Q: A phenylalanine sits on a loop at the binding site of leucine carboxyl methyltransferase 1 from Phaffomycetaceae. The target sequence, possibly one domain of the protein, is: MDRNEKIIRSTDYDALSCRISACKKHYLDDKYLQNVIHGLEKFLRFENKISSRRVFNGIVNSVKLPIINRGTYIRTKSIDYVIEEFLREFDGQQVQIVNLGAGSDTRAFQILASRENINWVEFDFKDSTKLKKAIITTDQVLANAVGVDFVPVDDFEIFYTELDDTLISEKYKLISIDLRDIETLKTIISTELDLNAPTLIISECMLCYTESSVSTNIIQSIRSHFTKGVFAIYDPIGGEDNFGSVMIDNLKIRNISMPSLLEFNTLEKYSQRLQELGIKD

The starting design, a 92-residue minibinder, is: GMSEEDMEEFLEYLENQEDKASPYSLLFLMLIYIILAREQKEEGMKKIFKKFIKRFKKTAKKLLKKAEDHPDKEFIRRRAEELKKKAEELEQ

Folding the sequences together gives this model.
């Protein structure tokens, strides 16, 4: 695992910890969160045998300041709003939702359990997707939510050691990829996704940890493939207060009534903003 | 969910963020006020709903003043008017 991958995995665990805290303080309600926590407890030790208990306790029991809980609330509600508006705009059609660097995100379970006509796709590093696959397939509630078979397990270590890093169902795809590998990304998009279906691409607190030229290449590579695409990017801008902003970029779409509320950030302004904040540093 | 008192404290927190906010951050706050107002209306919390709408209107006025000399003022004005329309629909 290289330096950038370690940073991104650490960020996912921080985001999970923030979500746990926000739920404990009643900012959010997430009925799938305990299932994810239980699965993490079962399998995290097979990734990091030396410090797994400390890492797990840090995720679940970390005390968060009120400002962190408020930021988590704002971020979650704003992304949820964009998803809801996208689904409302394309009600009755088969759509795709693509979550870049999904990590331990629980939105797929919540949405796929209650909604039809959605192909939910999650991209992340192989270690992250393998862990999430183990969590999903050994939990009846999570497996049912994404439409896969529950796997009864006798020996969790043997199961995890032999498990691959990809999970595919009719409505859910968990695919391992290093998004910096543009040629592999293009291949996966072309072979696994419907390029003509309305598609919402979500990046929540992921692209800002990658060099701005690499982030631009990822966005442009995805953008060039979809005829009806919408990008929703949420990145921290204020730093200390976790107050971020959402950038929405409508690709080749003239008749969508997506909330045009936050199209104030084009790719050029987004790249300039990252450089002004010194994120490359 | 949060209690009425916790939601009022959260509203005060958002108000305090406006003092140093850029025009783009003020647009985002206007959207946040709409999202939360809609949630409170659906839950039947009319007092809190009205407070979010009142705050939205104050923030919109602040934004339009701050944007008068901004290089991107036409984009900002257009987005603010779209948010105002959303808020009016929500009040119906």
């Amino acid at each position: 695992m290289d330096r950038n991958e370690k940073i991104i995995r650490s960020t996912d665990y921080d985001a999970l910890s923030c979500r746990i805290s926000a739920c404990k303080k009643h900012y959010l309600d997430d009925k799938y969160l305990q299932n994810v926590i239980h699965g993490l407890e079962k399998f995290l030790r097979f990734e990091n045998k030396i410090s797994s208990r400390r890492v797990f306790n840090g995720i679940v029991n970390s005390v968060k300041l009120p400002i962190i809980n408020r930021g988590t609330y704002i971020r979650t509600k704003s992304i949820d709003y964009v998803i809801e508006e996208f689904l409302r705009e394309f009600d009755g059609q088969q759509v795709q939702i693509v979550n870049l660097g999904a990590g331990s995100d629980t939105r797929a379970f919540q949405i796929l359990a209650s909604r039809e006509n959605i192909n939910w796709v999650e991209f992340d590093f192989k270690d992250s997707t393998k862990l999430k696959k183990a969590i999903i397939t050994t939990d009846q509630v999570l497996a049912n939510a994404v439409g896969v078979d529950f796997v009864p397990v006798d020996d969790f270590e043997i199961f995890y050691t032999e498990l691959d890093d990809t999970l595919i169902s009719e409505k859910y795809k968990l695919i391992s990829i290093d998004l910096r590998d543009i040629e592999t990304l293009k291949t996966i998009i072309s072979t696994e996704l419907d390029l003509n279906a309305p598609t919402l691409i979500i990046s929540e607190c992921m692209l800002c940890y990658t060099e701005s030229s690499v982030s631009t290449n990822i966005i442009q590579s995805i953008r060039s493939h979809f005829t009806k695409g919408v990008f929703a990017i949420y990145d921290p801008i204020g730093g200390e207060d976790n107050f971020g902003s959402v950038m929405i970029d409508n690709l080749k779409i003239r008749n969508i009534s997506m909330p045009s509320l936050l199209e104030f950030n084009t790719l050029e302004k987004y790249s300039q903003r990252l450089q002004e904040l010194g994120i490359k540093d | 969910g949060m209690s009425e008192e916790d939601m009022e404290e959260f509203l005060e927190y958002l108000e305090n963020q406006e003092d140093k906010a850029s025009p783009y951050s003020l647009l985002f706050l206007m959207l946040i006020y709409i999202i939360l107002a809609r949630e409170q209306k659906e839950e039947g919390m009319k007092k809190i709903f009205k407070k979010f709408i009142k705050r939205f209107k104050k923030t919109a006025k602040k934004l339009l003043k701050k944007a008068e000399d901004h290089p991107d003022k036409e984009f900002i004005r257009r987005r603010a008017e779209e948010l105002k329309k959303k808020a009016e629909e929500l009040e119906q």

How does the binder meet that phenylalanine, F243?

A: Through F28 and L29 on its second helix. That helix and the first also lie against the target's helical Y73 and I74, while the fourth reaches the target around L261. All structures and outcomes here are computed, and no experiment backs them.

Q: Each step makes swaps in the current lead, initially the starting design. What does M2T/L83A do?

A: It is predicted to be very harmful. M2, on the binder's opening loop, touches the target's Y27 and Y73 and forms a backbone hydrogen bond with H26, but threonine keeps only Y27. On the fourth helix, alanine loses leucine's contact with the target's L261. The pose shifts, and either shortened side chain could be responsible.

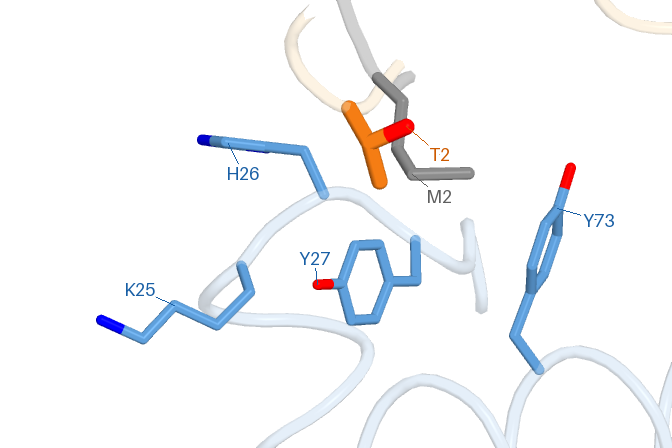
M2T near the target's K25, H26, Y27 and Y73, with the old side chain gray, the new one orange and target residues blue. Throughout, dashed lines are the polar contacts of just the one model drawn; a bond that most other predictions lack is treated as absent in the text.

Q: And M7F/L31I/L36F/E82N?

A: This is computed to be strongly unfavorable, with no reliable binding pose. In the lead, M7 grazes the target's Y73, L31 rests on Y81 and L262, L36 rests on Y73, and E82 hydrogen-bonds to S260. The swaps' effects cannot be separated.

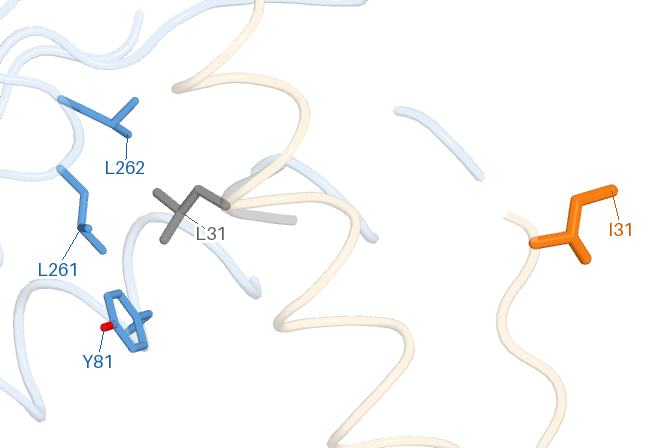
L31I overlaid on the earlier pose, with the target's Y81, L261 and L262.

Q: What about L36W?

A: The swap is predicted to be very harmful. Leucine on the second helix lies against the target's Y73, and with tryptophan no dependable complex emerges. The large ring may not fit there.

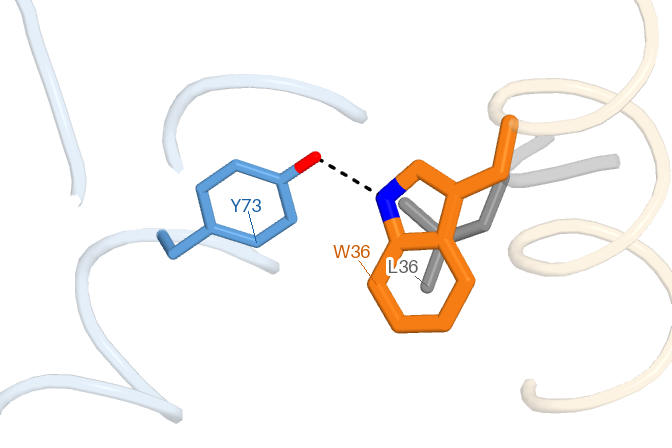
L36W beside the target's Y73.

Q: How does L83R fare?

A: It is computed to be highly unfavorable, leaving the binder's placement uncertain. Leucine offers the target's L261 a hydrophobic partner, and charged arginine probably suits that spot poorly.

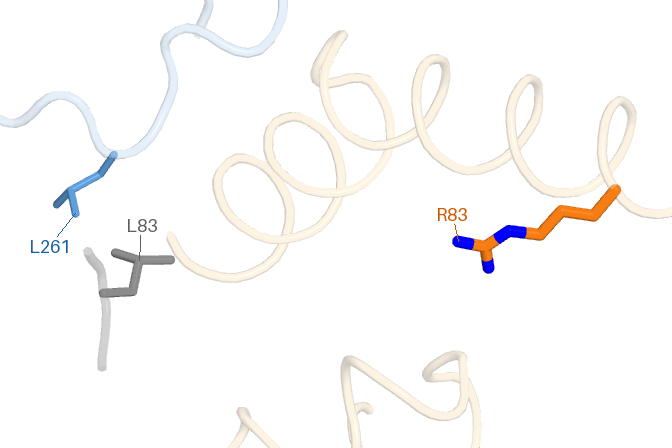
L83R overlaid on the earlier pose, beside the target's L261.

Q: What happens with F10I?

A: It is predicted to be helpful and enters the current lead. On the first helix, phenylalanine touches the target's R70, Y73 and I74, while isoleucine keeps R70 and Y73. The binder's Y13 now reaches the target's G71 and I74, and its E9 forms a salt bridge with R70. The smaller side chain may let this helix settle better, although some contacts elsewhere go, including the backbone bond to the target's H26.

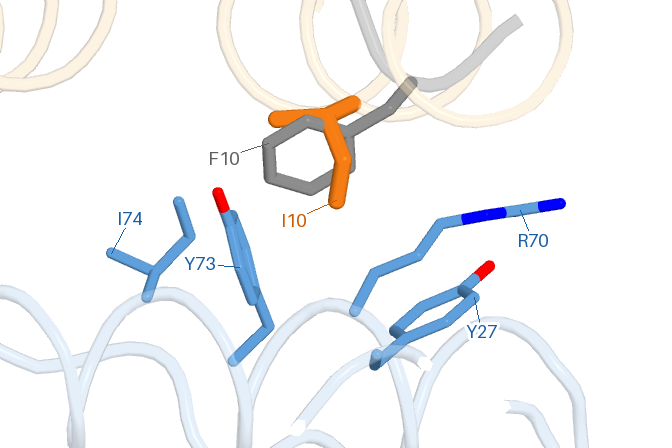
F10I among the target's Y27, R70, Y73 and I74.

Q: And F28Y?

A: This one is computed to be unfavorable, so the F10I design stays. Tyrosine gains a hydrogen bond to the target's S78 and still touches F243, but loses phenylalanine's contacts with S245 and V246. In this setting, the hydroxyl may cost more in fit than it returns.

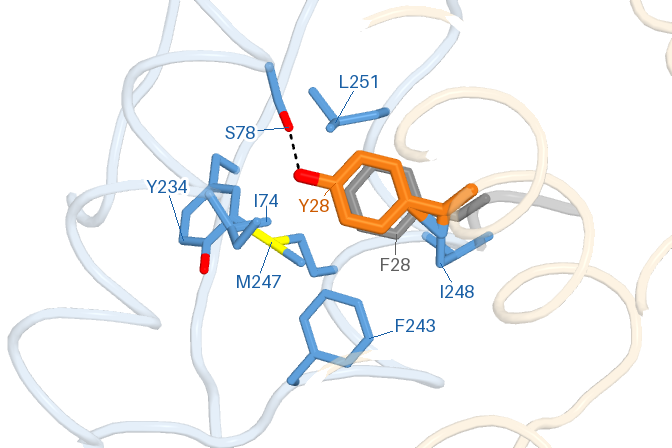
F28Y with nearby target residues including I74, S78, Y234 and F243.

Q: What does L36Q do?

A: It is predicted to be severely harmful. A polar amide replaces the leucine against the target's Y73, and no trustworthy pose remains. Taken with the tryptophan and phenylalanine variants, this suggests a need for a moderately sized hydrophobic side chain.

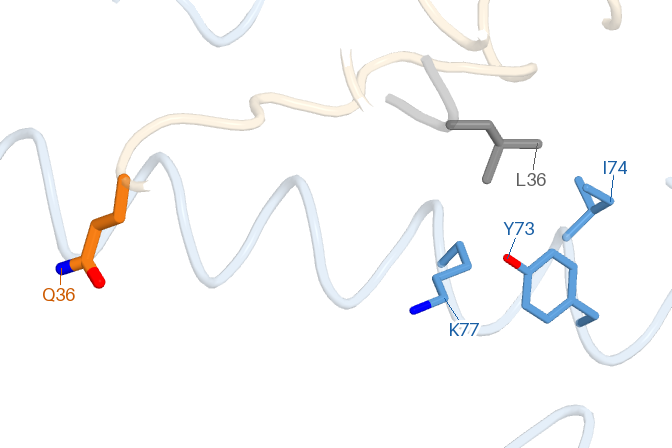
L36Q overlaid on the earlier pose, with the target's Y73, I74 and K77.

Q: How about M7L/Q17V/L31N/R79Y?

A: Together they are computed to be strongly unfavorable. Position 7 still only brushes the target's Y73. V17 and N31 scarcely reach the target's F243 and Y81, where their predecessors rest, and Y79 loses arginine's salt bridge and hydrogen bond to E263. The binder's Y13 also loses its hydrogen bond to the target's D241. No single loss can take the blame.

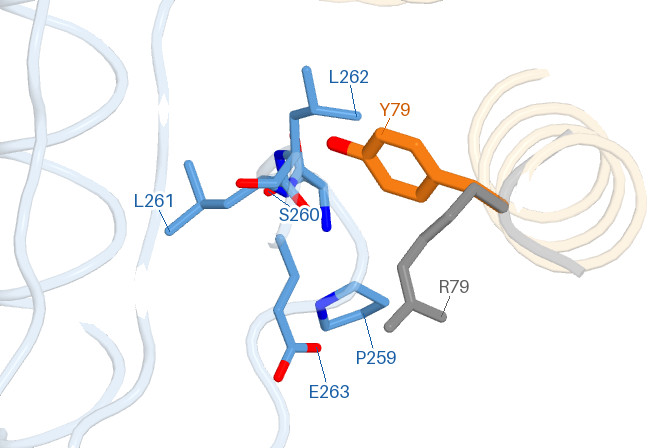
R79Y beside the target's P259, S260, L261, L262 and E263.

Q: And M7V/Y24D/F75N/L83I?

A: The set is predicted to be very harmful, and the pose moves. V7 loses a faint contact with the target's Y73, D24 loses tyrosine's hydrogen bond to K269, and N75 gives up phenylalanine's packing against E263 and F264. Position 83 trades the target's L262 for L261. The binder's Y13 again parts from the target's D241, so the disturbance spreads beyond the swapped positions.

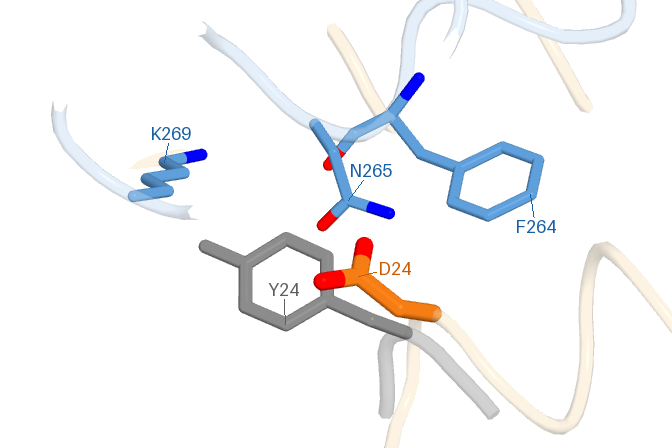
Y24D near the target's F264, N265 and K269.

Q: What comes of Q17K/Y24Q?

A: The pair is computed to be favorable, and both swaps are carried forward. On the first helix, lysine keeps glutamine's contact with the target's F243 and adds a salt bridge to D241. On the second, Q24 gives up the hydrogen bond to the target's K269 and just skims R273. The binder's R79 loses its salt bridge to the target's E263. The new charge pair plausibly explains the gain, though neither swap appears alone.

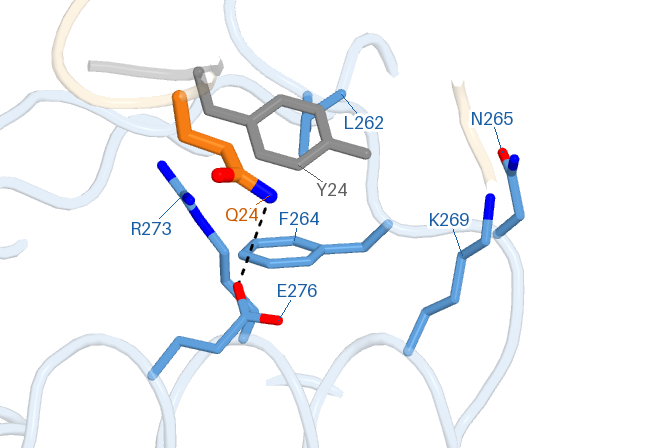
Y24Q with nearby target residues including F264, K269 and R273.

Q: What about Y13A/I35W?

A: It is predicted to be very harmful, with no credible pose. Y13 spans the target's I67, R70, G71, I74 and F243 and hydrogen-bonds to D241, which alanine is too small to do. Tryptophan also adds bulk where I35 meets the target's Y81. Either change might be enough.

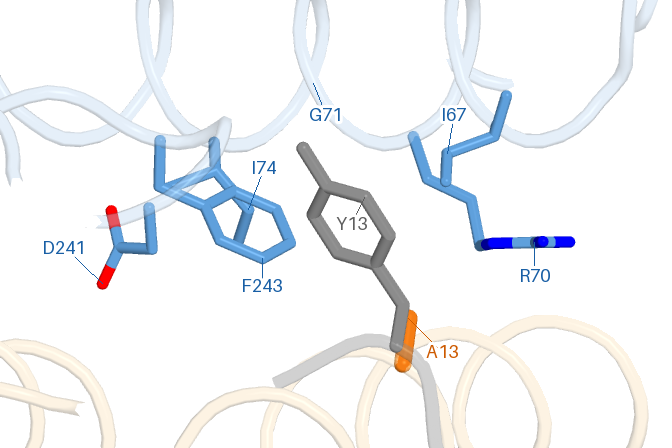
Y13A among the target's I67, R70, G71, I74, D241 and F243.

Q: How does D6S/E9N/K17E/F75P turn out?

A: It is computed to be markedly unfavorable. S6 loses contact with the target's Y27, and N9 loses the salt bridge to R70. E17 still touches the target's F243 but brings a negative charge toward D241, ending that bridge too. P75 loses contact with the target's E263 and may distort its own helix. Lost charge pairing is a likely contributor, but it is not isolated.

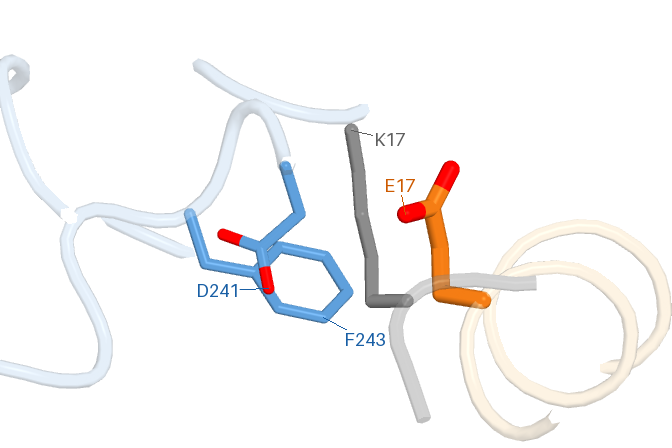
K17E beside the target's D241 and F243.

Q: And G1A/M2Q/K17G/Q24V?

A: These swaps are predicted to be very harmful, and the complex can no longer be placed reliably. G1 and Q24 have only glancing contacts to lose. M2, however, lies on the target's Y27 and Y73, and K17 pairs with D241. A polar residue at 2 and a helix-loosening glycine at 17 are therefore the likelier causes.

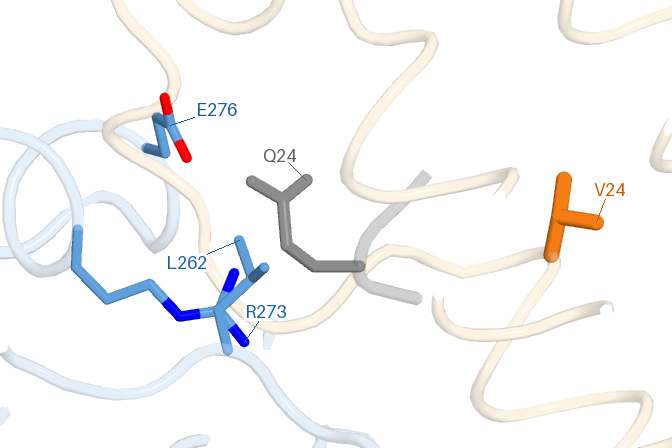
Q24V overlaid on the earlier pose, with the target's L262, R273 and E276.

Q: What does M2P do?

A: It is predicted to be harmless, with no clear gain, so the current lead stands. Proline's nonpolar ring touches the target's Y27 and Y73 as methionine does, and a loop can often accommodate its rigidity. The binder's Y13 loses contact with the target's I74 at no evident cost.

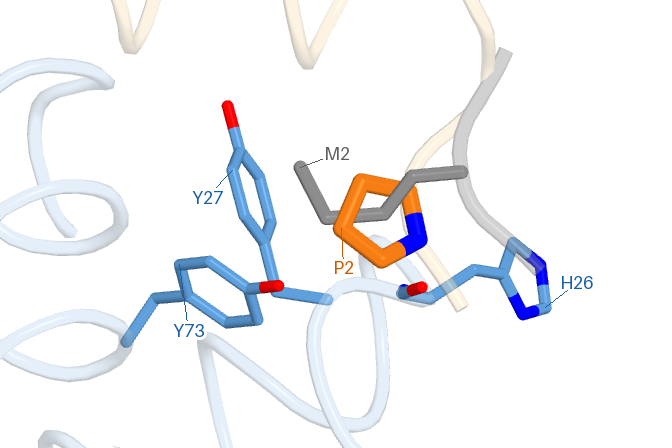
M2P near the target's H26, Y27 and Y73.

Q: And D6Q?

A: This is computed to be neutral and is not adopted. Aspartate on the first helix touches the target's Y27, whereas glutamine hydrogen-bonds to the backbone of K25. The exchange appears roughly even.

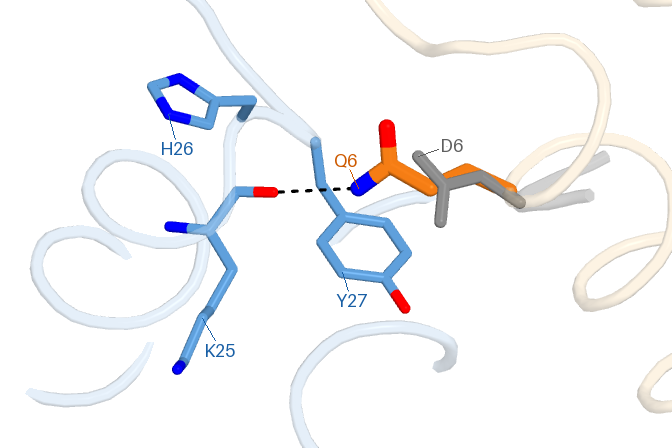
D6Q near the target's K25, H26 and Y27.

Q: What about M2P/D6Q/F28Y/I32V?

A: The combination is predicted to be helpful and becomes the current lead. P2 keeps the target's Y27 and Y73, and Q6 both touches Y27 and bonds to K25. Y28 hydrogen-bonds to the target's S78 and, though it leaves I74, retains F243, G244, S245 and V246. V32 keeps the target's I74 but withdraws from S78.

Q: How does that square with F28Y alone?

A: The smaller valine may make room for the hydroxyl beside the target's S78. That is an inference, since I32V never appears alone, other swaps accompany it, and the lead has changed since F28Y was computed to be unfavorable.

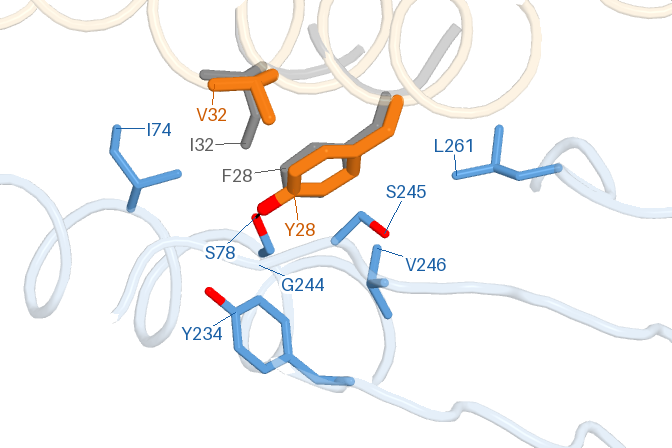
F28Y and I32V with target residues including I74, S78, G244, S245 and V246.

Q: How does L14F/E39M fare?

A: It is computed to be strongly unfavorable. F14 keeps the target's I74 and adds F243, but the pose shifts and the binder's Y13 leaves the target's R70 and G71. M39 touches the target's K77 without glutamate's salt bridge to it or hydrogen bond to Y73. Crowding, lost polar bonds or both could explain the result.

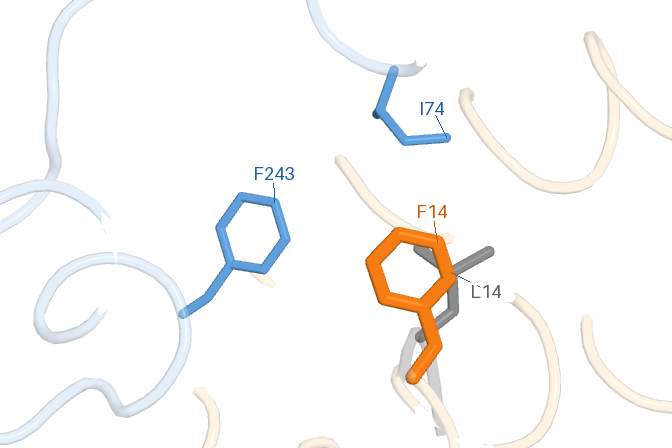
L14F beside the target's I74 and F243.

Q: Which design is best overall?

A: The one carrying M2P/D6Q/F10I/Q17K/Y24Q/F28Y/I32V. Its modelled interface is confident and far better than the starting one. Its sequence is: GPSEEQMEEILEYLENKEDKASPQSLLYLMLVYIILAREQKEEGMKKIFKKFIKRFKKTAKKLLKKAEDHPDKEFIRRRAEELKKKAEELEQ

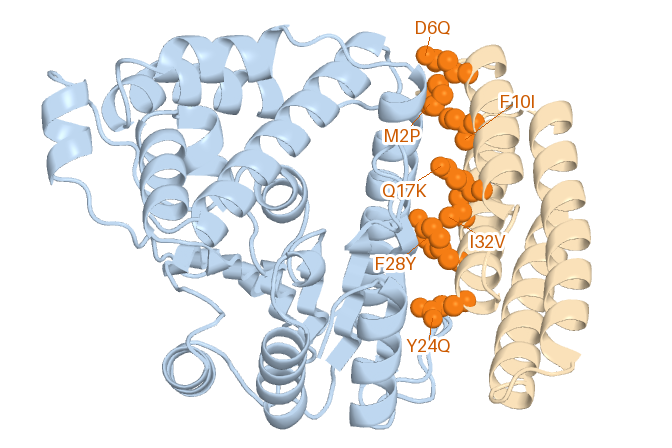
The final complex, with the target pale blue, the binder pale orange and side chains that differ from the start as orange spheres.

Q: What does this target want from a binder?

A: The predictions favor moderately sized hydrophobic side chains against its helices, most clearly isoleucine at binder position 10 and leucine at 36, both on the target's Y73. The best design also sets L14 and V32 against the target's I74, L31 and I35 against Y81, and a nonpolar residue at 2 against Y27.

Around the target's F243, the predictions favor the binder's Y13 and K17, both bonding to D241, and an aromatic ring at 28. Tyrosine there, bonding to the target's S78, is favored only in the combination that includes V32. Complementary charges complete the modelled interface, with the binder's E9, R38, E39 and D72 facing the target's R70, E85, K77 and K269.

The predictions argue against bulky or polar residues at 36 and, in the starting design, arginine at 83. Less certainly, because the swaps come in groups, they argue against shrinking Y13, enlarging L14 or I35, and removing the charges at 9, 17 or 39.